# Nanobody interface chemistry at a bacterial ArsR family regulator

The site on this bacterial ArsR family transcriptional regulator posed a problem of mixed chemistry. Its largely helical surface placed acidic and amide side chains beside nonpolar ones, so a binder had to cover hydrophobic surface without stranding polar groups. All structures and binding effects described here were computed, and none was measured in a laboratory.

Target sequence: MNDFSQQFHAISDEKRQQILAHLEEKPRCVNEIVDLFQLSQSAVSKHLSVLKNAGLVEGNRSGQNVIYSLNHETLRCCCREFFQKFQCCNKLFSGKRSETL

Starting nanobody: QVQLQESGGGLVMTGGSLRLSCAVSGRTLSLVAVAWFRQAPGKEREFVSGMLWPGGNTYSADSVKDRFTISRDKTKNTVYLQMNSLKPEDTAVYYCAAATDVDIKRRTEPEAYKYWGQGTQVTVSS

This is the structural model for those sequences.
């Protein structure tokens, strides 16, 4: 059984869930996230660190800013591999692949 | 995709109050803002009051900021506009709008909002 505990811990927080969704829409720098969420820069940086350590986001330097983006592959793989192990959930992925049906 | 449905419009006397509701559904995790706009006959759509969705901070046009309050119920994904001390000048169709990928500097511009409800009529009589 794969260990997804780091990824699930990272996404258990409502703010981090929203940050991931906003990064799916477009890459953003820390200041944009600060303004959207009305959090301190240190609080946003801590959230981004948790997400980055779980492999769910990547930071790339662009000039004086770091631009964060969603790691789509990590998120997709974590969700598919964990939830498809449960009979109640695996039918939700049948449009792509079903391994237990 | 985001769907919006307004309700709560109607006829009210000058000085009265109304509360508008906007039910928000669909892909709401990435909402940047939900805002109320209004359009009187023959006029352009104008900003009324809005909310930055992730942090919940609100912003209102100067003409209404002392009389109108935007709020939300996160458990129902519903946005409210409490309108007090209504004037005949407040008569308009009120629209709920949402944006998912806009700069917050443009949050008062109708053109920045991709998703719109059908509108609800508010009529303030003397």
């Amino acid at each position: 059984m794969n260990d997804f505990s780091q990824q699930f811990h990272a996404i258990s927080d409502e703010k981090r869930q929203q940050i991931l969704a906003h990064l799916e829409e477009k890459p953003r720098c820390v200041n944009e996230i600060v303004d959207l969420f009305q959090l301190s820069q240190s609080a946003v940086s801590k959230h981004l660190s948790v997400l980055k350590n779980a492999g769910l986001v990547e930071g790339n330097r662009s000039g004086q800013n770091v631009i964060y983006s969603l790691n789509h592959e990590t998120l997709r793989c974590c969700c598919r591999e964990f939830f498809q192990k449960f009979q109640c959930c695996n039918k939700l992925f049948s449009g792509k692949r079903s391994e237990t049906l | 995709q985001v769907q919006l449905q307004e309700s709560g419009g109607g006829l009210v006397m000058t000085g009265g109050s109304l509360r508008l509701s906007c039910a928000v559904s669909g892909r709401t995790l990435s909402l940047v803002a939900v805002a109320w706009f209004r359009q009187a006959p023959g006029k352009e759509r104008e900003f009324v009051s809005g909310m930055l969705w992730p942090g919940g901070n609100t912003y209102s046009a100067d003409s209404v900021k002392d009389r109108f309050t935007i709020s939300r119920d996160k458990t129902k994904n519903t946005v409210y506009l409490q309108m007090n001390s209504l004037k005949p000048e407040d008569t308009a169709v009120y629209y709920c709008a949402a944006a998912t990928d806009v700069d917050i500097k443009r949050r008062t511009e109708p053109e920045a909002y991709k998703y719109w409800g059908q509108g609800t009529q508010v009529t303030v009589s003397s």

Numbering is sequential along each chain and follows no antibody scheme. Each variant carried replacements in the nanobody and was compared with the baseline, the best design at that point.

## Contacts across the three binding loops

The predicted effect of I104→W on binding was detrimental. In CDR3, I104 had rested against target D35 and L36. The tryptophan variant could not be placed reliably, leaving the cause unclear.

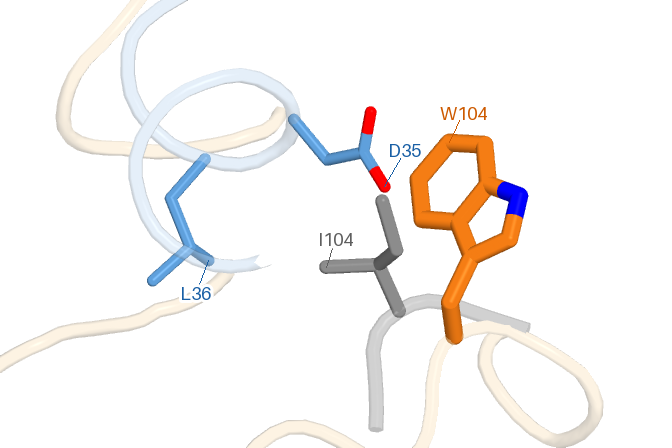
I104→W near target D35 and L36, with the old side chain gray, the new one orange and target residues blue. Here and below, any dashes link polar atoms that lie close in one sampled model; the description keeps to bonds found in a majority of the models.

Variant L31→V had lower predicted affinity than the baseline. The backbone of L31, in CDR1, had hydrogen-bonded to target H22, whereas valine gave no dependable binding geometry.

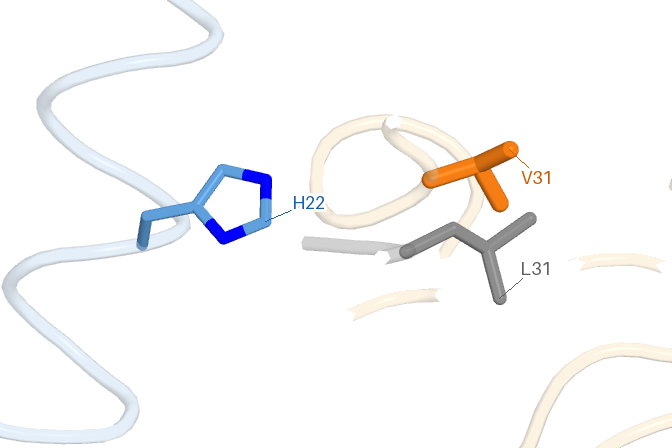
L31→V beside target H22.

Against the baseline, P54→A was modelled as worse. This CDR2 proline had packed against target H22, L36 and F37, with a backbone hydrogen bond to target K15. Removing the ring may have cost packing or rigidity, although the resulting complex was too uncertain to tell.

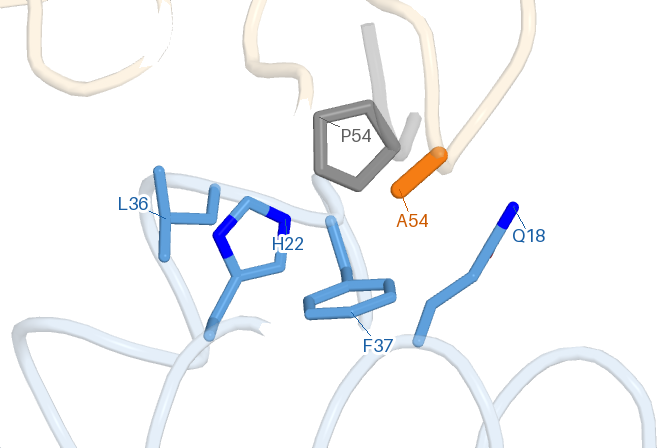
P54→A with target Q18, H22, L36 and F37.

## CDR1 along the target helix

The computed effect of S30→L + L31→V was favorable, and the pair entered the baseline. S30 had contacted target A21 and E25, hydrogen-bonding to the latter. L30 covered target A21, H22 and E25 and bonded to H22 through its backbone, while the backbone bond at position 31 moved from target H22 to Q18.

The nanobody also shifted. Its R27 gained a salt bridge to target E25, L29 a backbone bond to target Q18, and V32 contact with target F37. Binder P54 and G55 lost interactions with target L36, and binder N57 stopped packing against target Q38. This comparison could not credit either replacement alone.

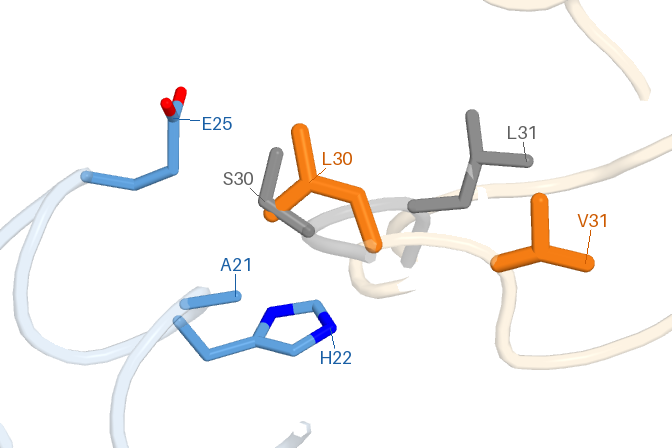
S30→L + L31→V with target A21, H22 and E25.

Variant L29→P had lower expected affinity. L29 had lain against target Q17 and made a backbone hydrogen bond to Q18, whereas proline only grazed target Q17, Q18, A21 and H22. Proline lacks an amide hydrogen and restricts the backbone, either of which could have disrupted that bond.

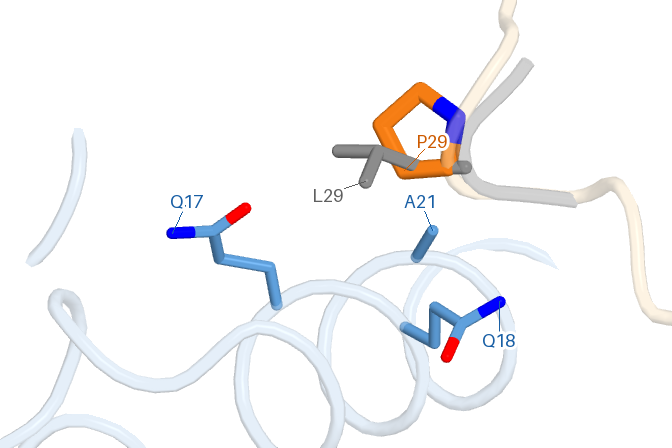
L29→P with target Q17, Q18 and A21.

## CDR3 at the end of a helix

On the shifted baseline, I104→W was predicted to be better and was retained. I104 now contacted target Q38; tryptophan kept that contact and added packing and a backbone-to-backbone hydrogen bond with target D35. Its earlier failure suggested that the large ring suited this site only after the nanobody had moved.

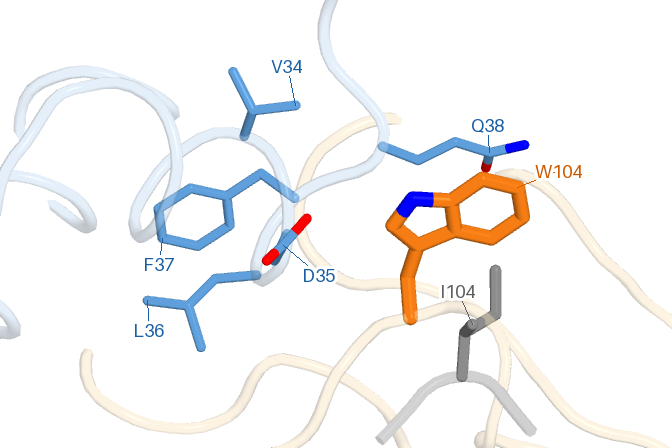
I104→W with target V34, D35, L36, F37 and Q38.

The modelled effect of D101→W was detrimental. This CDR3 position exchanged a salt bridge with target R28 for packing against target L36, which apparently did not repay the lost charge pairing.

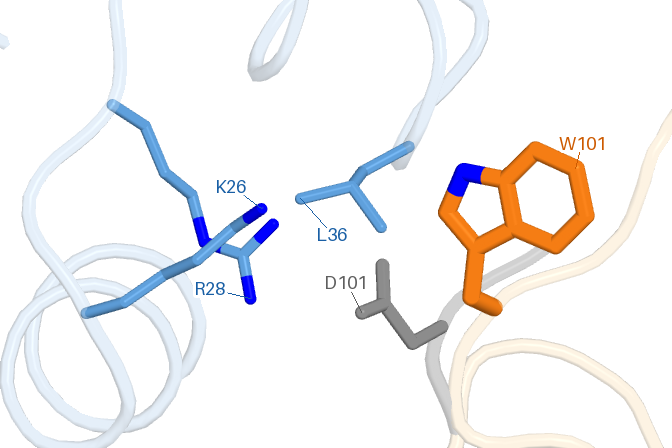
D101→W with target K26, R28 and L36.

## Side chains within CDR1

Variant L29→Y had far lower predicted affinity. Like leucine, tyrosine contacted target Q17 and bonded through its backbone to target Q18, so the contacts did not explain the loss.

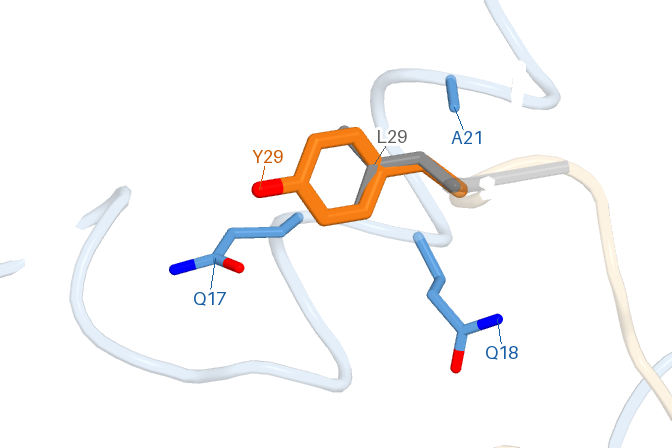
L29→Y beside target Q17, Q18 and A21.

Against the baseline, L29→G was computed to be far worse, and no reliable pose emerged. Glycine removed the side chain that met target Q17 and may have loosened the backbone that bonded to target Q18.

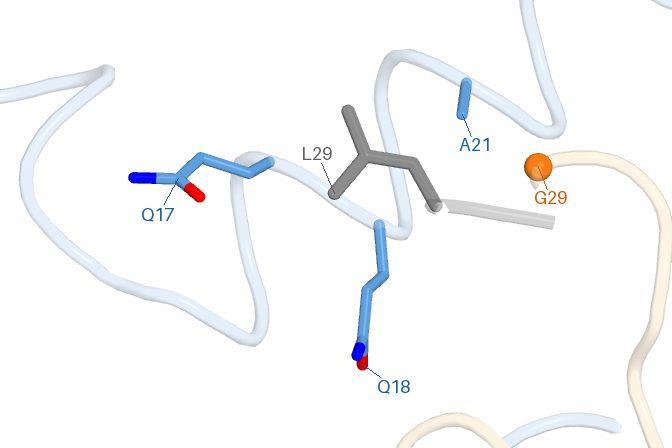
L29→G with target Q17, Q18 and A21.

The predicted effect of the reversion L30→S was strongly detrimental. Leucine had covered target A21, H22 and E25, while serine left the placement uncertain. This isolated a contribution from L30, probably nonpolar packing that a small polar side chain could not supply.

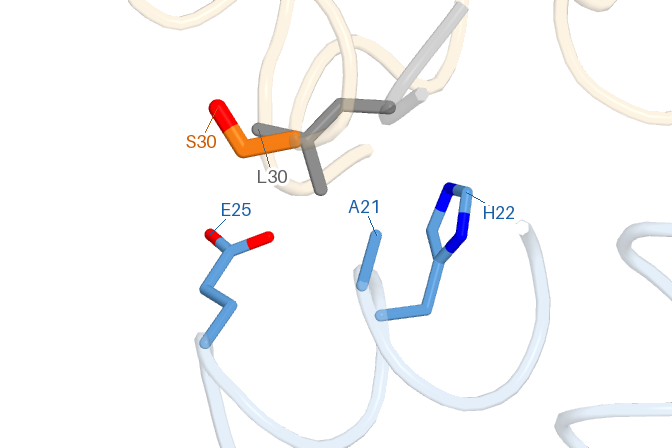
L30→S with target A21, H22 and E25.

The reversion V31→L lowered expected affinity. The backbone bond to target Q18 gave way to a glancing contact, and binder V32 lost its packing against target F37. Valine, unfavorable in the starting design, thus appeared to suit the rearranged interface containing L30.

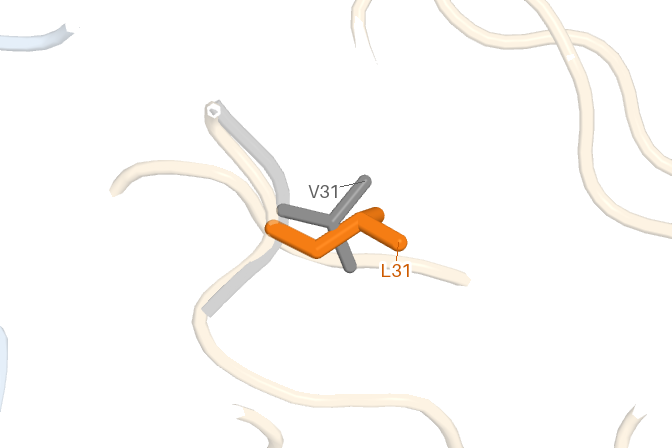
V31→L, with no target residue near enough to be drawn.

## CDR2 and CDR3 around target Q38

Relative to the baseline, G55→T was modelled as better and was carried forward. G55 had no persistent target contact, and threonine only brushed target F37, Q38 and L39, while binder P54 lost contact with target Q18. These contacts hardly explained the gain; reduced CDR2 flexibility was one possibility.

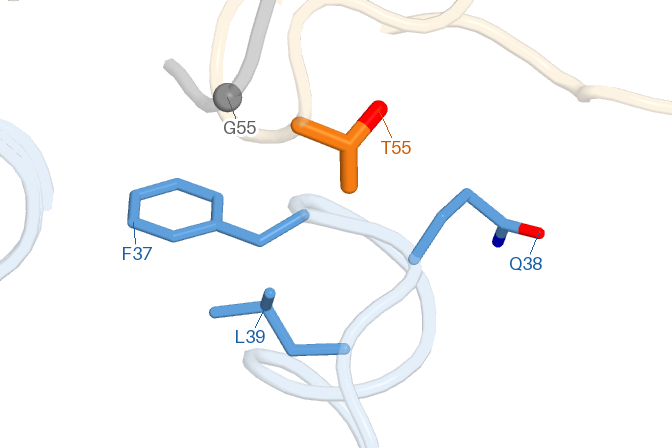
G55→T with target F37, Q38 and L39.

The computed effect of L52→V was favorable, and it joined the baseline. Leucine had made no stable contact with the target, whereas valine packed against target Q38. The shorter, branched side chain may have let CDR2 settle more closely.

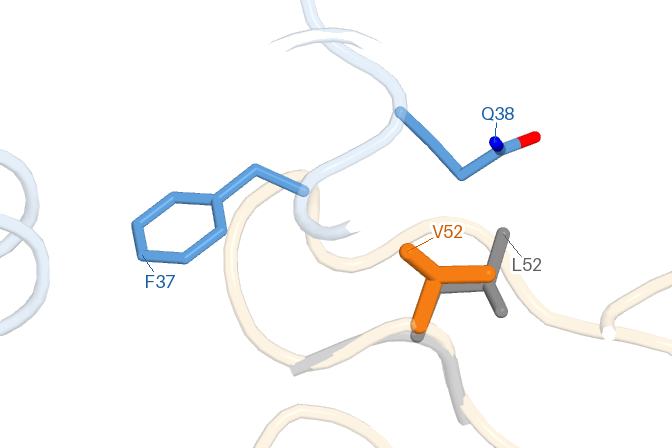
L52→V beside target F37 and Q38.

The reversion W104→I had lower predicted affinity. Both residues contacted target Q38, but isoleucine lost the hydrogen bonding that W104 now made to the backbone of target D35 and L36. This was consistent with a role for the indole, which combines a broad surface with a hydrogen-bond donor.

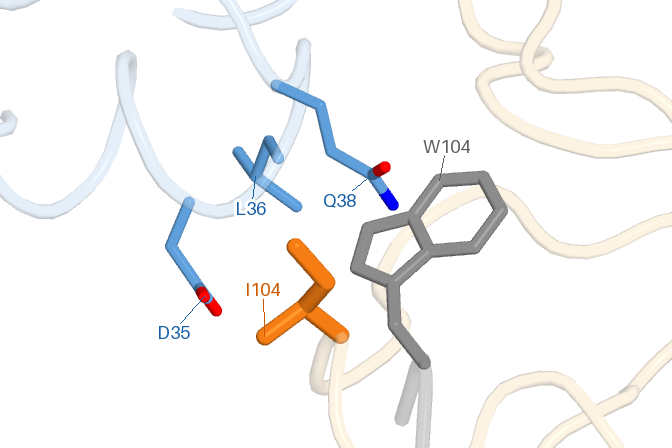
W104→I with target D35, L36 and Q38.

## CDR1 and CDR2 across the helical face

Against the baseline, L30→E was predicted to be far worse. Leucine's fit against target A21, H22 and E25 gave way to an unresolved pose. Glutamate probably sacrificed nonpolar packing, as serine had, and may also have repelled target E25.

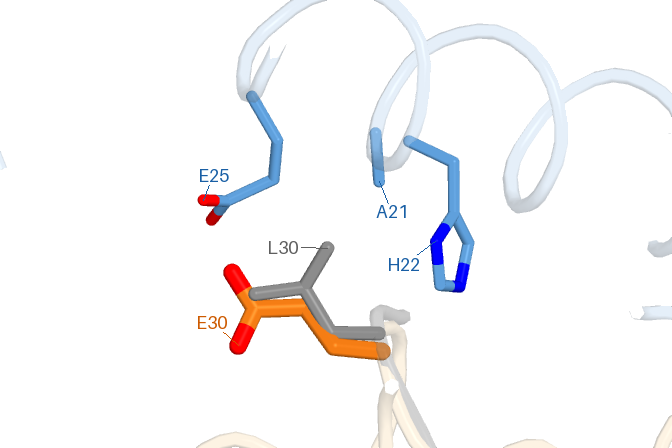
L30→E with target A21, H22 and E25.

The modelled effect of L29→G on the updated baseline was detrimental. The backbone bond to target Q18 survived, but leucine's packing against target Q17 and A21 disappeared, suggesting that the side chain mattered in its own right.

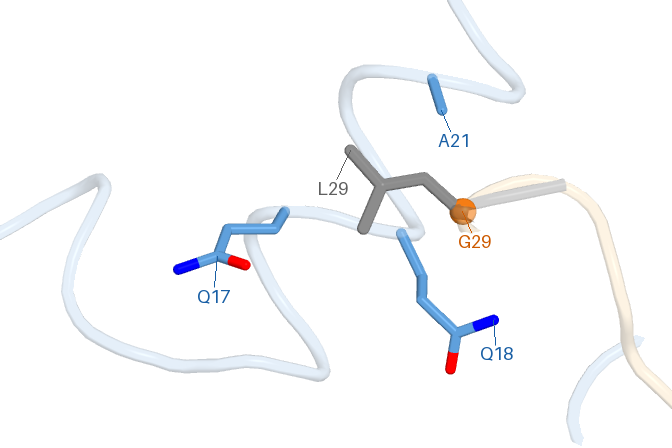
L29→G beside target Q17, Q18 and A21.

Variant P54→A had predicted affinity similar to the baseline, which kept proline. Alanine preserved the contact with target F37 and also reached target L39. The ring seemed less important here than in the starting design.

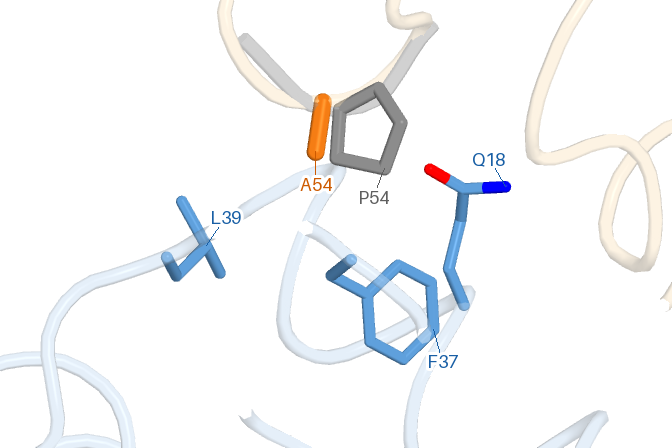
P54→A with target Q18, F37 and L39.

Compared with the baseline, V31→T was computed to be roughly equivalent, and valine stayed. Both residues bonded to target Q18 through the backbone. Given the poorer result with leucine in this pose, a compact β-branched shape appeared to matter more than polarity.

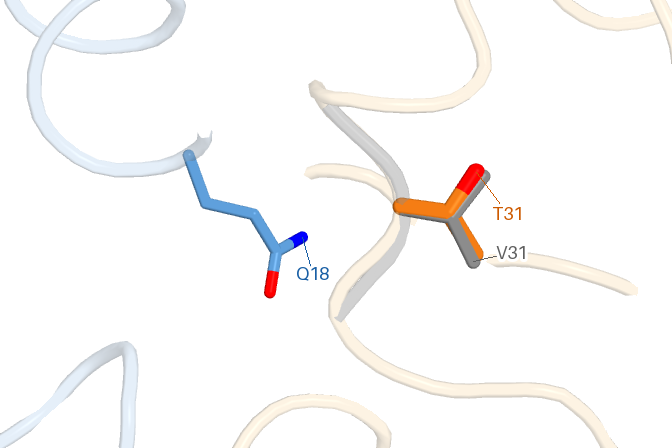
V31→T beside target Q18.

## The assembled interface

The best design carried S30→L + L31→V + L52→V + G55→T + I104→W. It was predicted to bind far better than the starting nanobody, with a confidently modelled interface.

Final sequence: QVQLQESGGGLVMTGGSLRLSCAVSGRTLLVVAVAWFRQAPGKEREFVSGMVWPTGNTYSADSVKDRFTISRDKTKNTVYLQMNSLKPEDTAVYYCAAATDVDWKRRTEPEAYKYWGQGTQVTVSS

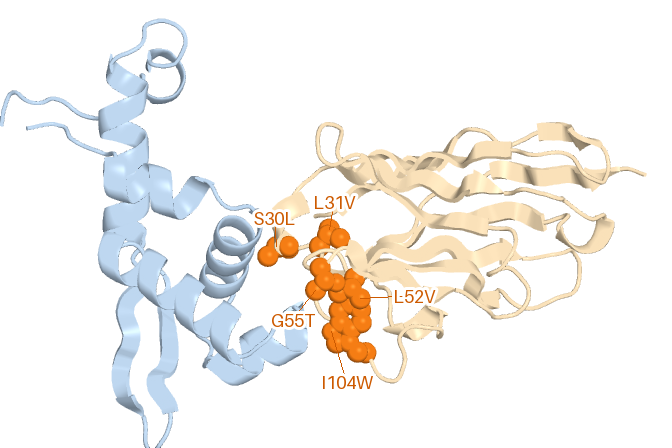
The final complex, with the target pale blue, the nanobody pale orange and side chains that differ from the start as orange spheres.

The predictions favored an interface built on CDR1. Binder L30 covered target A21, H22 and E25, and binder L29 lay against target Q17 and A21. A compact valine or threonine suited position 31, and backbone hydrogen bonds tied this stretch to target Q18 and H22. Binder V32 met target L36 and F37.

Around target Q38, the predictions favored valine at binder position 52, threonine at 55 and tryptophan at 104, which also bonded to the backbone of target D35 and L36. Either proline or alanine at binder position 54 served against target F37. Salt bridges joined binder R27 to target E24 and E25, and framework K74 to target E14, although neither binder position was varied.

The predictions disfavored serine or glutamate at binder position 30, glycine, proline or tyrosine at 29, and tryptophan in place of D101. The preferences for V31 and W104 depended on context: each was unfavorable alone in the starting design and was favored only in the shifted interface containing L30.